# An antibody Fv and its variants against grapevine ELI1-like protein

The starting design was a 221-residue antibody Fv, modelled against a mostly helical surface of the pentatricopeptide repeat-containing protein ELI1, chloroplastic-like, from Vitis vinifera. All structures and outcomes here came from computational prediction, with nothing measured in the lab.

Target sequence: MYAKCGKIDDACLVFVKTSEKDVALWNAMILGLAYHGDGSDSLAVFSQMERTGVQPNDVTFIGVLSACNHSGLVEEGRVQFSSMADKHGLSPKLEHCACMLDLLGRVGHLKEAYELVQNMEGGRTLLELGDR

Starting Fv: VH: QVQLTESGPGLVAPSQSLSITCTVSGFSLTNSAIHWVRQPPGKGLEWLVVIRANDSASYNSALKSRLSISKDNSKSQVFLKMNSLQTDDTAMYYCARGSPFEYWGQGTTLTVSS VL: DIELTQSPATLSVTPGDSVSLSCRASQSIWSALHWYQQKSHESPRLLIKYASTLESGIPSRFSGSGSGTDFTLSINSVETEDFGMYFCQQHSISVHTFGGGTKLEIK

The two are predicted to dock like this:
């Protein structure tokens, strides 16, 4: 993580040097790495966030699931999507579900993607994803 | 090293309340979910309740009216209370980290008998 | 609530046999299905997570498959240490349940 940031991005240097990071700073780095780095670096930052005790929120998981999606990390995507509710008490929103459906569809797990839609309580989750 | 340890009263009379404690070490309750699961003698596993990192909880719907869960992050302790005990509440009571449950305590036996 | 039905209730086999244990959910649970082994007088042990992912330290003779409602735990060439109870467990959004278990016993 640091080696990649230190080579290129002044925002990464600010992140590394800030000793007490709030959730917004963690989210910015996780999302930034998901968009411009590989998913491993983004997930490593998320793991660091968890070790510090700063509570993730729904924006955190947009970044985490985007990292999994862009990197094709199906197993990690399943773990992280489930941990939203199971570990952190967060309800998945439209964006989270869309990231998972895109990931599963891209790797060819279409039956699993269909089952995910059905599991999410058809009425509520399907209505939230109805534009798709 | 992750450890969970249950402690409770062992023997309780019917209609009274259960209070059992799960003490954890090797990880923080601020980034983990802790569950309670019970197993009556010679029978299967029954999930009871979860308390999550953000203090939210979900309960087994059949037992919801009799259960409460709380925790003290600074003491690394999770507390289960169950009211109106009956003899069929006799079981081994486990705490576990997860889900999926990768770490389990050794369990504590509760016997509900007059 | 989601019911998990495990079958068979008891499976008697000889060491070296290959076996499959079934878990059926009353409604789709996607891939949120985990498998546990429990030996006499021990706490359960996680074997398979998310239907098909082998937990670290578990022998490769164990495998899992399925999604939605139908799930299978397979043991290729059963060893004497594998006898005991096997439970499936689902974790949908709010409520978790266990199946009734399958007893794997020596015959």
């Amino acid at each position: 993580m640091y080696a990649k940031c230190g080579k290129i991005d002044d925002a990464c240097l600010v992140f590394v040097k800030t000793s007490e990071k709030d959730v917004a700073l963690w989210n910015a780095m996780i999302l930034g790495l998901a968009y411009h780095g590989d998913g491993s670096d983004s997930l490593a930052v998320f793991s660091q966030m968890e070790r510090t005790g700063v509570q993730p929120n729904d924006v955190t998981f947009i970044g985490v699931l985007s990292a999994c999606n862009h990197s094709g990390l199906v197993e990690e995507g399943r773990v992280q999507f489930s941990s939203m509710a199971d570990k952190h008490g967060l309800s998945p929103k439209l964006e989270h579900c869309a990231c998972m459906l895109d990931l599963l569809g891209r790797v060819g797990h279409l039956k699993e993607a269909y089952e995910l839609v059905q599991n999410m309580e058809g009425g509520r989750t399907l209505l939230e994803l109805g534009d798709r | 090293q992750v450890q969970l340890t249950e402690s409770g009263p062992g023997l309780v009379a019917p209609s009274q309340s259960l209070s059992i404690t799960c003490t954890v070490s090797g990880f923080s309750l601020t980034n983990s979910a802790i569950h309670w699961v019970r197993q009556p003698p010679g029978k299967g596993l029954e999930w009871l309740v979860v308390i999550r990192a953000n203090d939210s909880a979900s309960y087994n719907s059949a037992l919801k009216s009799r259960l409460s869960i709380s925790k003290d992050n600074s003491k690394s302790q999770v507390f289960l209370k169950m009211n109106s005990l009956q003899t069929d509440d006799t079981a081994m009571y486990y705490c576990a980290r997860g889900s999926p449950f990768e770490y389990w305590g050794q369990g504590t036996t509760l016997t509900v008998s007059s | 609530d989601i019911e998990l039905t495990q079958s068979p209730a008891t499976l008697s086999v000889t060491p070296g046999d290959s076996v499959s244990l079934s878990c059926r959910a009353s409604q789709s649970i996607w891939s949120a299905l985990h498998w546990y082994q429990q030996k006499s007088h021990e706490s359960p042990r996680l074997l398979i997570k998310y239907a098909s992912t082998l937990e670290s330290g578990i022998p490769s003779r164990f495998s899992g498959s399925g999604s939605g409602t139908d799930f299978t735990l397979s043991i290729n060439s059963v060893e004497t240490e594998d006898f005991g109870m096997y439970f499936c467990q689902q974790h949908s959004i709010s409520v978790h349940t266990f199946g009734g278990g399958t007893k794997l016993e020596i015959k």

H: and L: mark the binder's heavy and light chains, and residues without a prefix belong to the target. Numbering runs sequentially along each chain and follows no antibody scheme.

On the light side, L:W30 of CDR-L1 lay among target R78, F81, E112, E115, L116 and N119. Beside it, L:S28 hydrogen-bonded to E115 and N119, and L:S31 to E112. L:Y50 rested against R78, V79 and S82, while L:H91 bonded to D86. The heavy chain relied on hydrogen bonds involving backbone atoms: H:R52, H:A53 and H:N54 of CDR-H2 met A85, K87 and H88 respectively, H:T30 reached Q55, and H:N31 bridged E50 and K87.

## Step 1: L:I29Y

With L:I29Y, predicted affinity fell far below that of the starting design. The isoleucine, in CDR-L1, had only grazed N119, and the tyrosine variant could not be placed reliably on the target. A bulky ring here may have distorted the loop that presented L:S28 and L:W30.

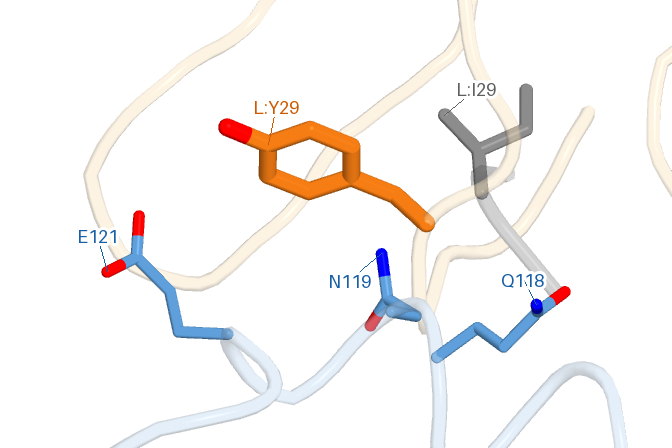
L:I29Y overlaid on the earlier design's pose near target Q118, N119 and E121, with the old side chain gray, the new one orange and target residues blue. Only one of the repeated predictions is pictured each time, with dashes for its possible hydrogen bonds; a bond that most other predictions lack is treated as absent in the text.

## Step 2: H:A53L

Against the running best, still the starting design, H:A53L lost heavily on predicted affinity. The alanine had shared a backbone-to-backbone hydrogen bond with K87, whereas leucine gave no trustworthy binding mode. With the main chains so close, there was probably too little room for a side chain of leucine's reach.

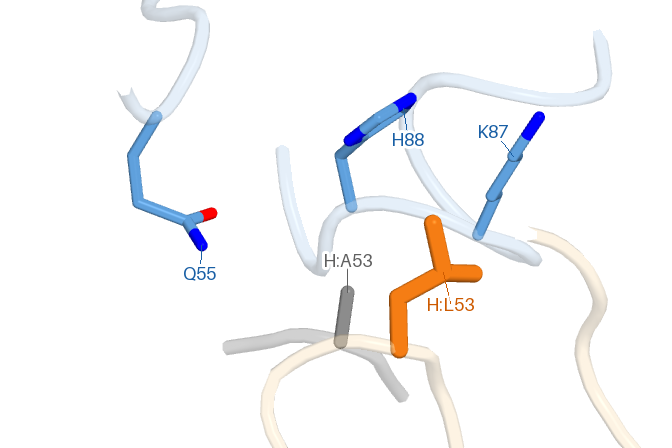
H:A53L with target Q55, K87 and H88.

## Step 3: H:N31D

Versus the running best, H:N31D was predicted to be much the weaker binder. The CDR-H1 asparagine had bonded to the backbone of E50 and, through its own backbone, to K87. With aspartate, the arrangement of the complex became uncertain. Aspartate has nearly the same shape, so the likely problem was its negative charge next to the acidic E50.

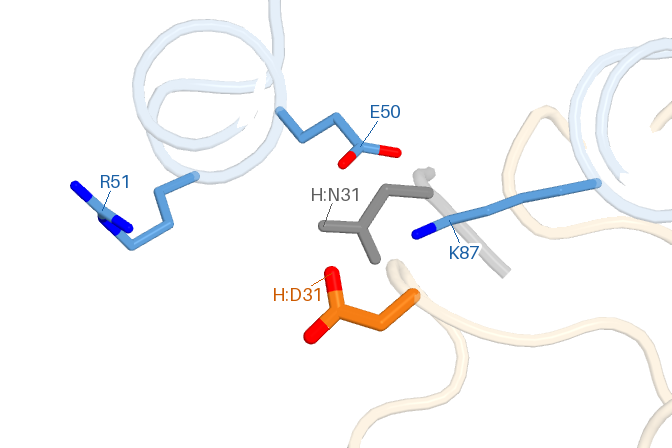
H:N31D with target E50, R51 and K87.

## Step 4: L:I29V

The binder was changed by L:I29V, and what followed was an enhancement of computed binding. Valine brushed N119 as lightly as isoleucine had, but hydrogen bonds appeared elsewhere, from the backbone of framework residue L:S67 to K111 and from L:S92 to N119. A slightly smaller branched residue may have let the light chain settle more favorably, which would also fit the loss with tyrosine. This variant became the running best.

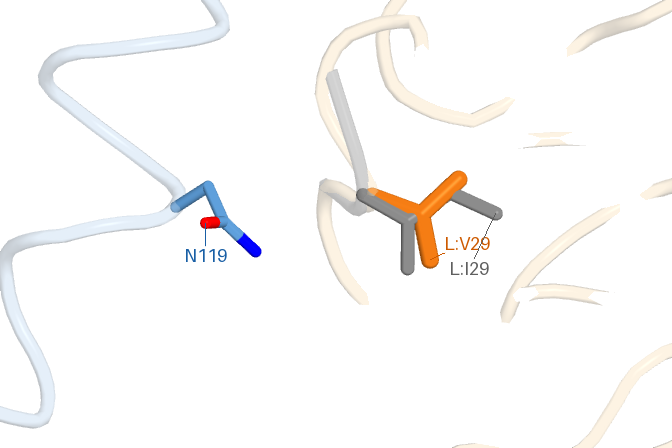
L:I29V beside target N119.

## Step 5: H:N31Y

The predicted effect of H:N31Y on binding was about neutral. In the running best, asparagine bonded to the backbone of E50, and tyrosine instead leaned against that residue. The packing apparently made up for the lost bond, supporting the idea that charge had been aspartate's drawback. The mutation was not carried forward.

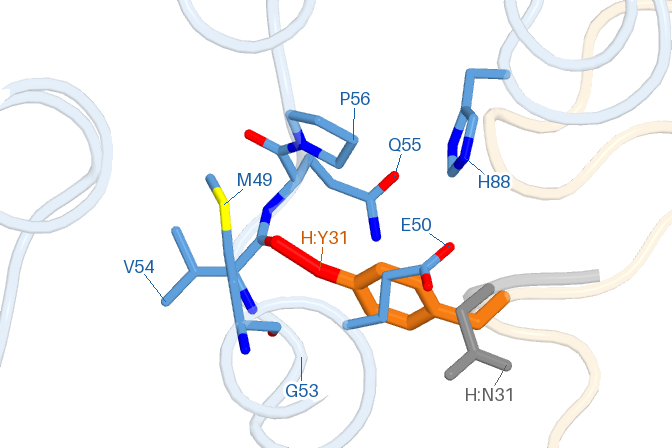
H:N31Y with target residues including M49, E50, Q55 and H88.

## Step 6: H:N54D

For the modelled complex, H:N54D was a strongly affinity-reducing change. Asparagine had hydrogen-bonded to the backbone of H88, where a target helix gave way to a loop, and the variant had no dependable placement. Helix ends of this kind often expose carbonyl oxygens, which suit an amide donor and would be expected to repel a carboxylate.

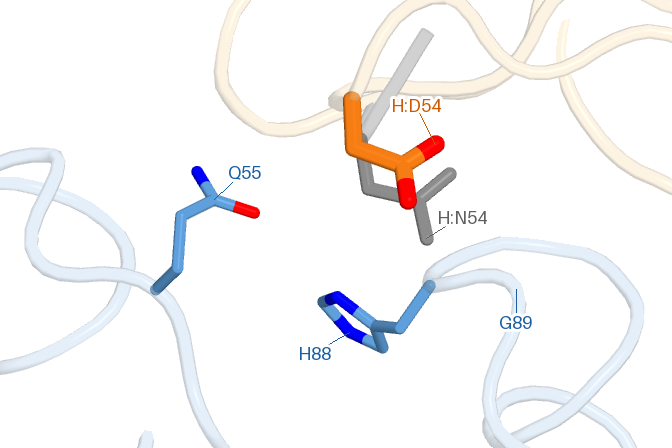
H:N54D superimposed on the earlier pose, with target Q55, H88 and G89.

## Step 7: H:R52F

Relative to the running best, H:R52F sharply lowered the expected affinity. Arginine had bonded to the backbone of A85 and lain against D86, but with phenylalanine the prediction found no convincing fit. An aromatic ring offers neither a hydrogen-bond donor nor a positive charge, and both plausibly mattered beside this acidic residue.

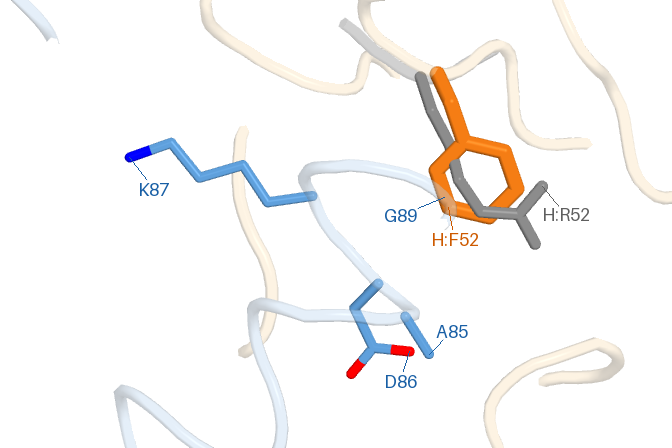
H:R52F placed on the earlier pose, with target A85, D86, K87 and G89.

## Step 8: L:S31L

Against the running best, L:S31L lost by a wide margin on computed affinity. Serine had sat snugly against E112 and hydrogen-bonded to it. The leucine variant's contacts were too uncertain to read, but a larger, nonpolar group would probably crowd the glutamate while depriving it of a polar partner.

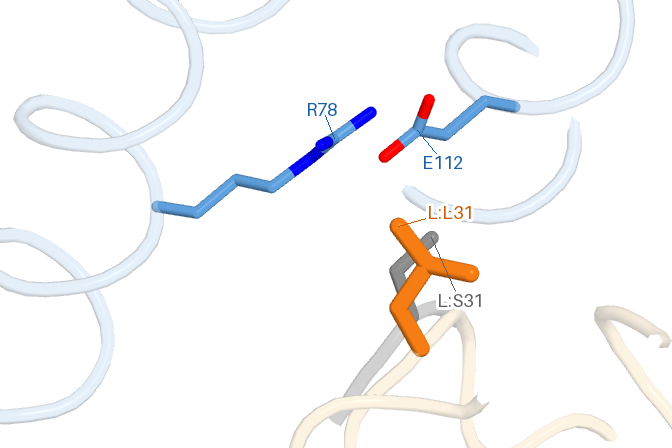
L:S31L with target R78 and E112.

## Step 9: H:A53V

Versus the running best, H:A53V was predicted to be the stronger binder. Valine kept the main-chain bond to K87 and added packing against that residue. Elsewhere, L:S67 came to rest on E112, while H:T30 lost its backbone bond to Q55. Compact valine seemed to fill a space that alanine left open and leucine overran. The mutation joined L:I29V in the running best.

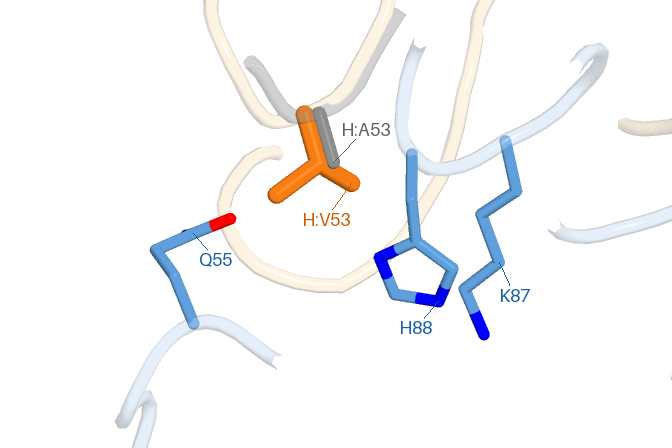
H:A53V with target Q55, K87 and H88.

## Step 10: H:S58A

Changing the binder by H:S58A brought a severe impairment of predicted binding. This CDR-H2 serine had made only glancing contact with D131, yet the alanine variant lacked a credible pose. The interface contacts did not explain so large a loss.

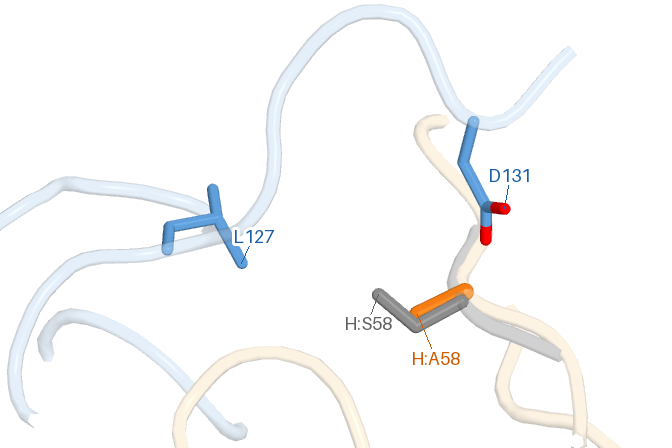
H:S58A overlaid on the earlier pose, with target L127 and D131.

## Step 11: H:S32W

The computed effect of H:S32W on binding was highly detrimental. The CDR-H1 serine had only just reached K87, and tryptophan left the binding mode unresolved. So large a side chain may have intruded where CDR-H1 and CDR-H2 converged on that lysine.

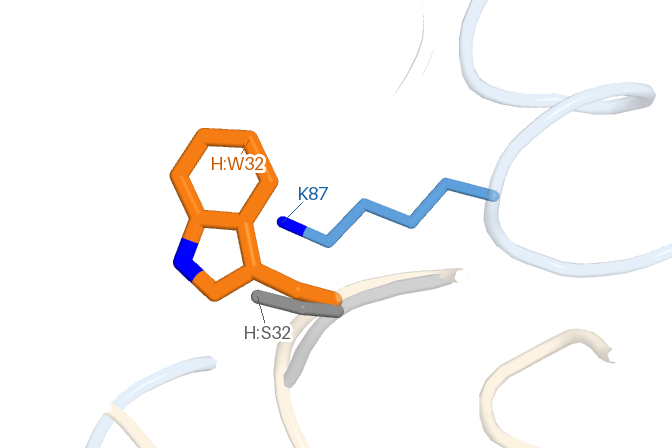
H:S32W superimposed on the earlier pose, beside target K87.

## Step 12: L:H91S

In the modelled complex, L:H91S was an affinity-enhancing change. The CDR-L3 histidine had packed against and hydrogen-bonded to S82 and D86, whereas serine scarcely reached D86. Across the interface, H:V53 gained contact with Q55.

The local contacts alone did not account for the gain. One possibility is that removing the ring let the Fv seat itself better overall. The mutation was carried forward with L:I29V and H:A53V.

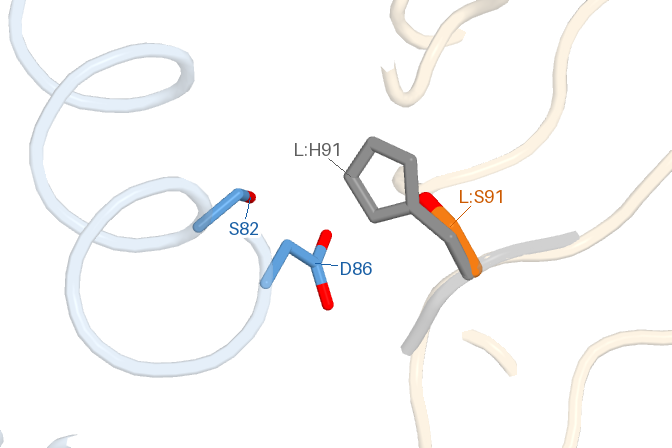
L:H91S with target S82 and D86.

## Step 13: L:W30K

With L:W30K, predicted affinity dropped far below that of the running best. Tryptophan had spanned R78 and F81 on one helical stretch and E112, E115, L116 and N119 on another, also hydrogen-bonding to E112. Lysine yielded no reliable complex. Although its charge might suit the glutamates, a thin, flexible chain presumably could not replace the broad indole surface.

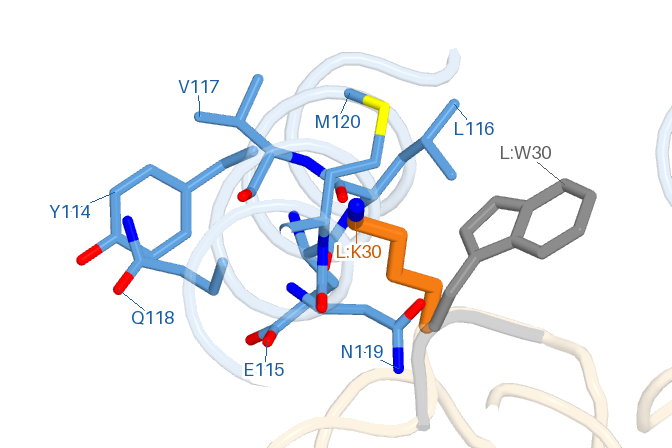
L:W30K placed on the earlier pose, with target residues including E115, L116, Q118 and N119.

## Step 14: L:W30F

Against the running best, L:W30F lost badly on predicted affinity. Phenylalanine touched L104, E112 and L116, but gave up tryptophan's packing with R78, F81, E115 and N119 and its hydrogen bond to E112. Nearby, L:S28 lost its bonds to N119 and the E115 backbone, along with its contact with Q118. An aromatic ring alone therefore seemed insufficient, and the indole's size and NH group may both have helped position the loop.

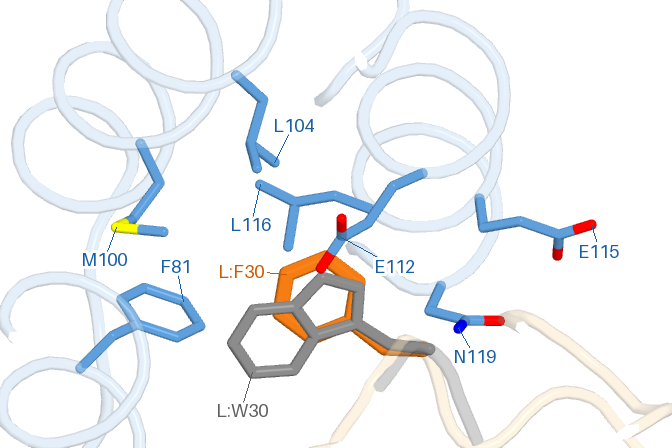
L:W30F with target residues including F81, L104, E112 and L116.

## The best design overall

The best design combined L:I29V, H:A53V and L:H91S. It was predicted to bind far better than the start, and its interface was modelled with confidence.

Final Fv: VH: QVQLTESGPGLVAPSQSLSITCTVSGFSLTNSAIHWVRQPPGKGLEWLVVIRVNDSASYNSALKSRLSISKDNSKSQVFLKMNSLQTDDTAMYYCARGSPFEYWGQGTTLTVSS VL: DIELTQSPATLSVTPGDSVSLSCRASQSVWSALHWYQQKSHESPRLLIKYASTLESGIPSRFSGSGSGTDFTLSINSVETEDFGMYFCQQSSISVHTFGGGTKLEIK

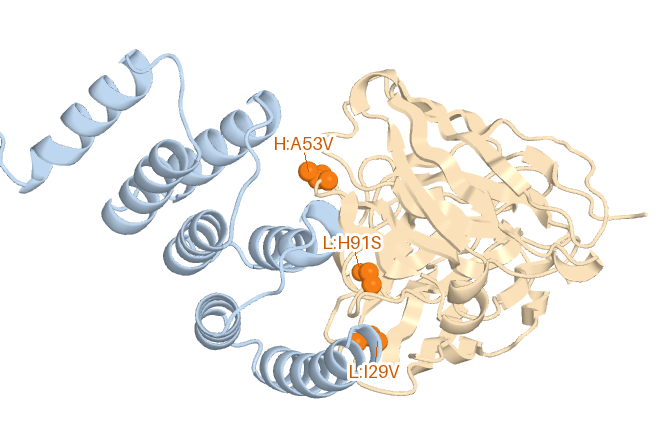
The whole final complex, with the target pale blue, the binder pale orange and the side chains that differ from the start as orange spheres.

## What this target wants from a binder

On the light chain, the predictions favored tryptophan at L:30, lying across the target's helices, with a small hydrogen-bonding residue at L:31 facing E112. L:S28, L:Y50, L:S67 and L:S92 supplied further contacts, though they were never varied. On the heavy chain, they favored side chains able to donate hydrogen bonds to the target backbone: arginine at H:52 for A85 and asparagine at H:54 for H88. Between these, valine at H:53 appeared to be the best size for packing against K87 and Q55.

Around those anchors, the preference was for compact residues, namely valine at L:29 and serine at L:91, H:32 and H:58, while H:31 accepted asparagine or tyrosine. The predictions argued against aspartate at H:31 or H:54, large rings at L:29 or H:32, leucine at H:53 or L:31, and the tested replacements for L:W30, H:R52 and H:S58. Slight contact with the target was no sign that a position could be changed freely.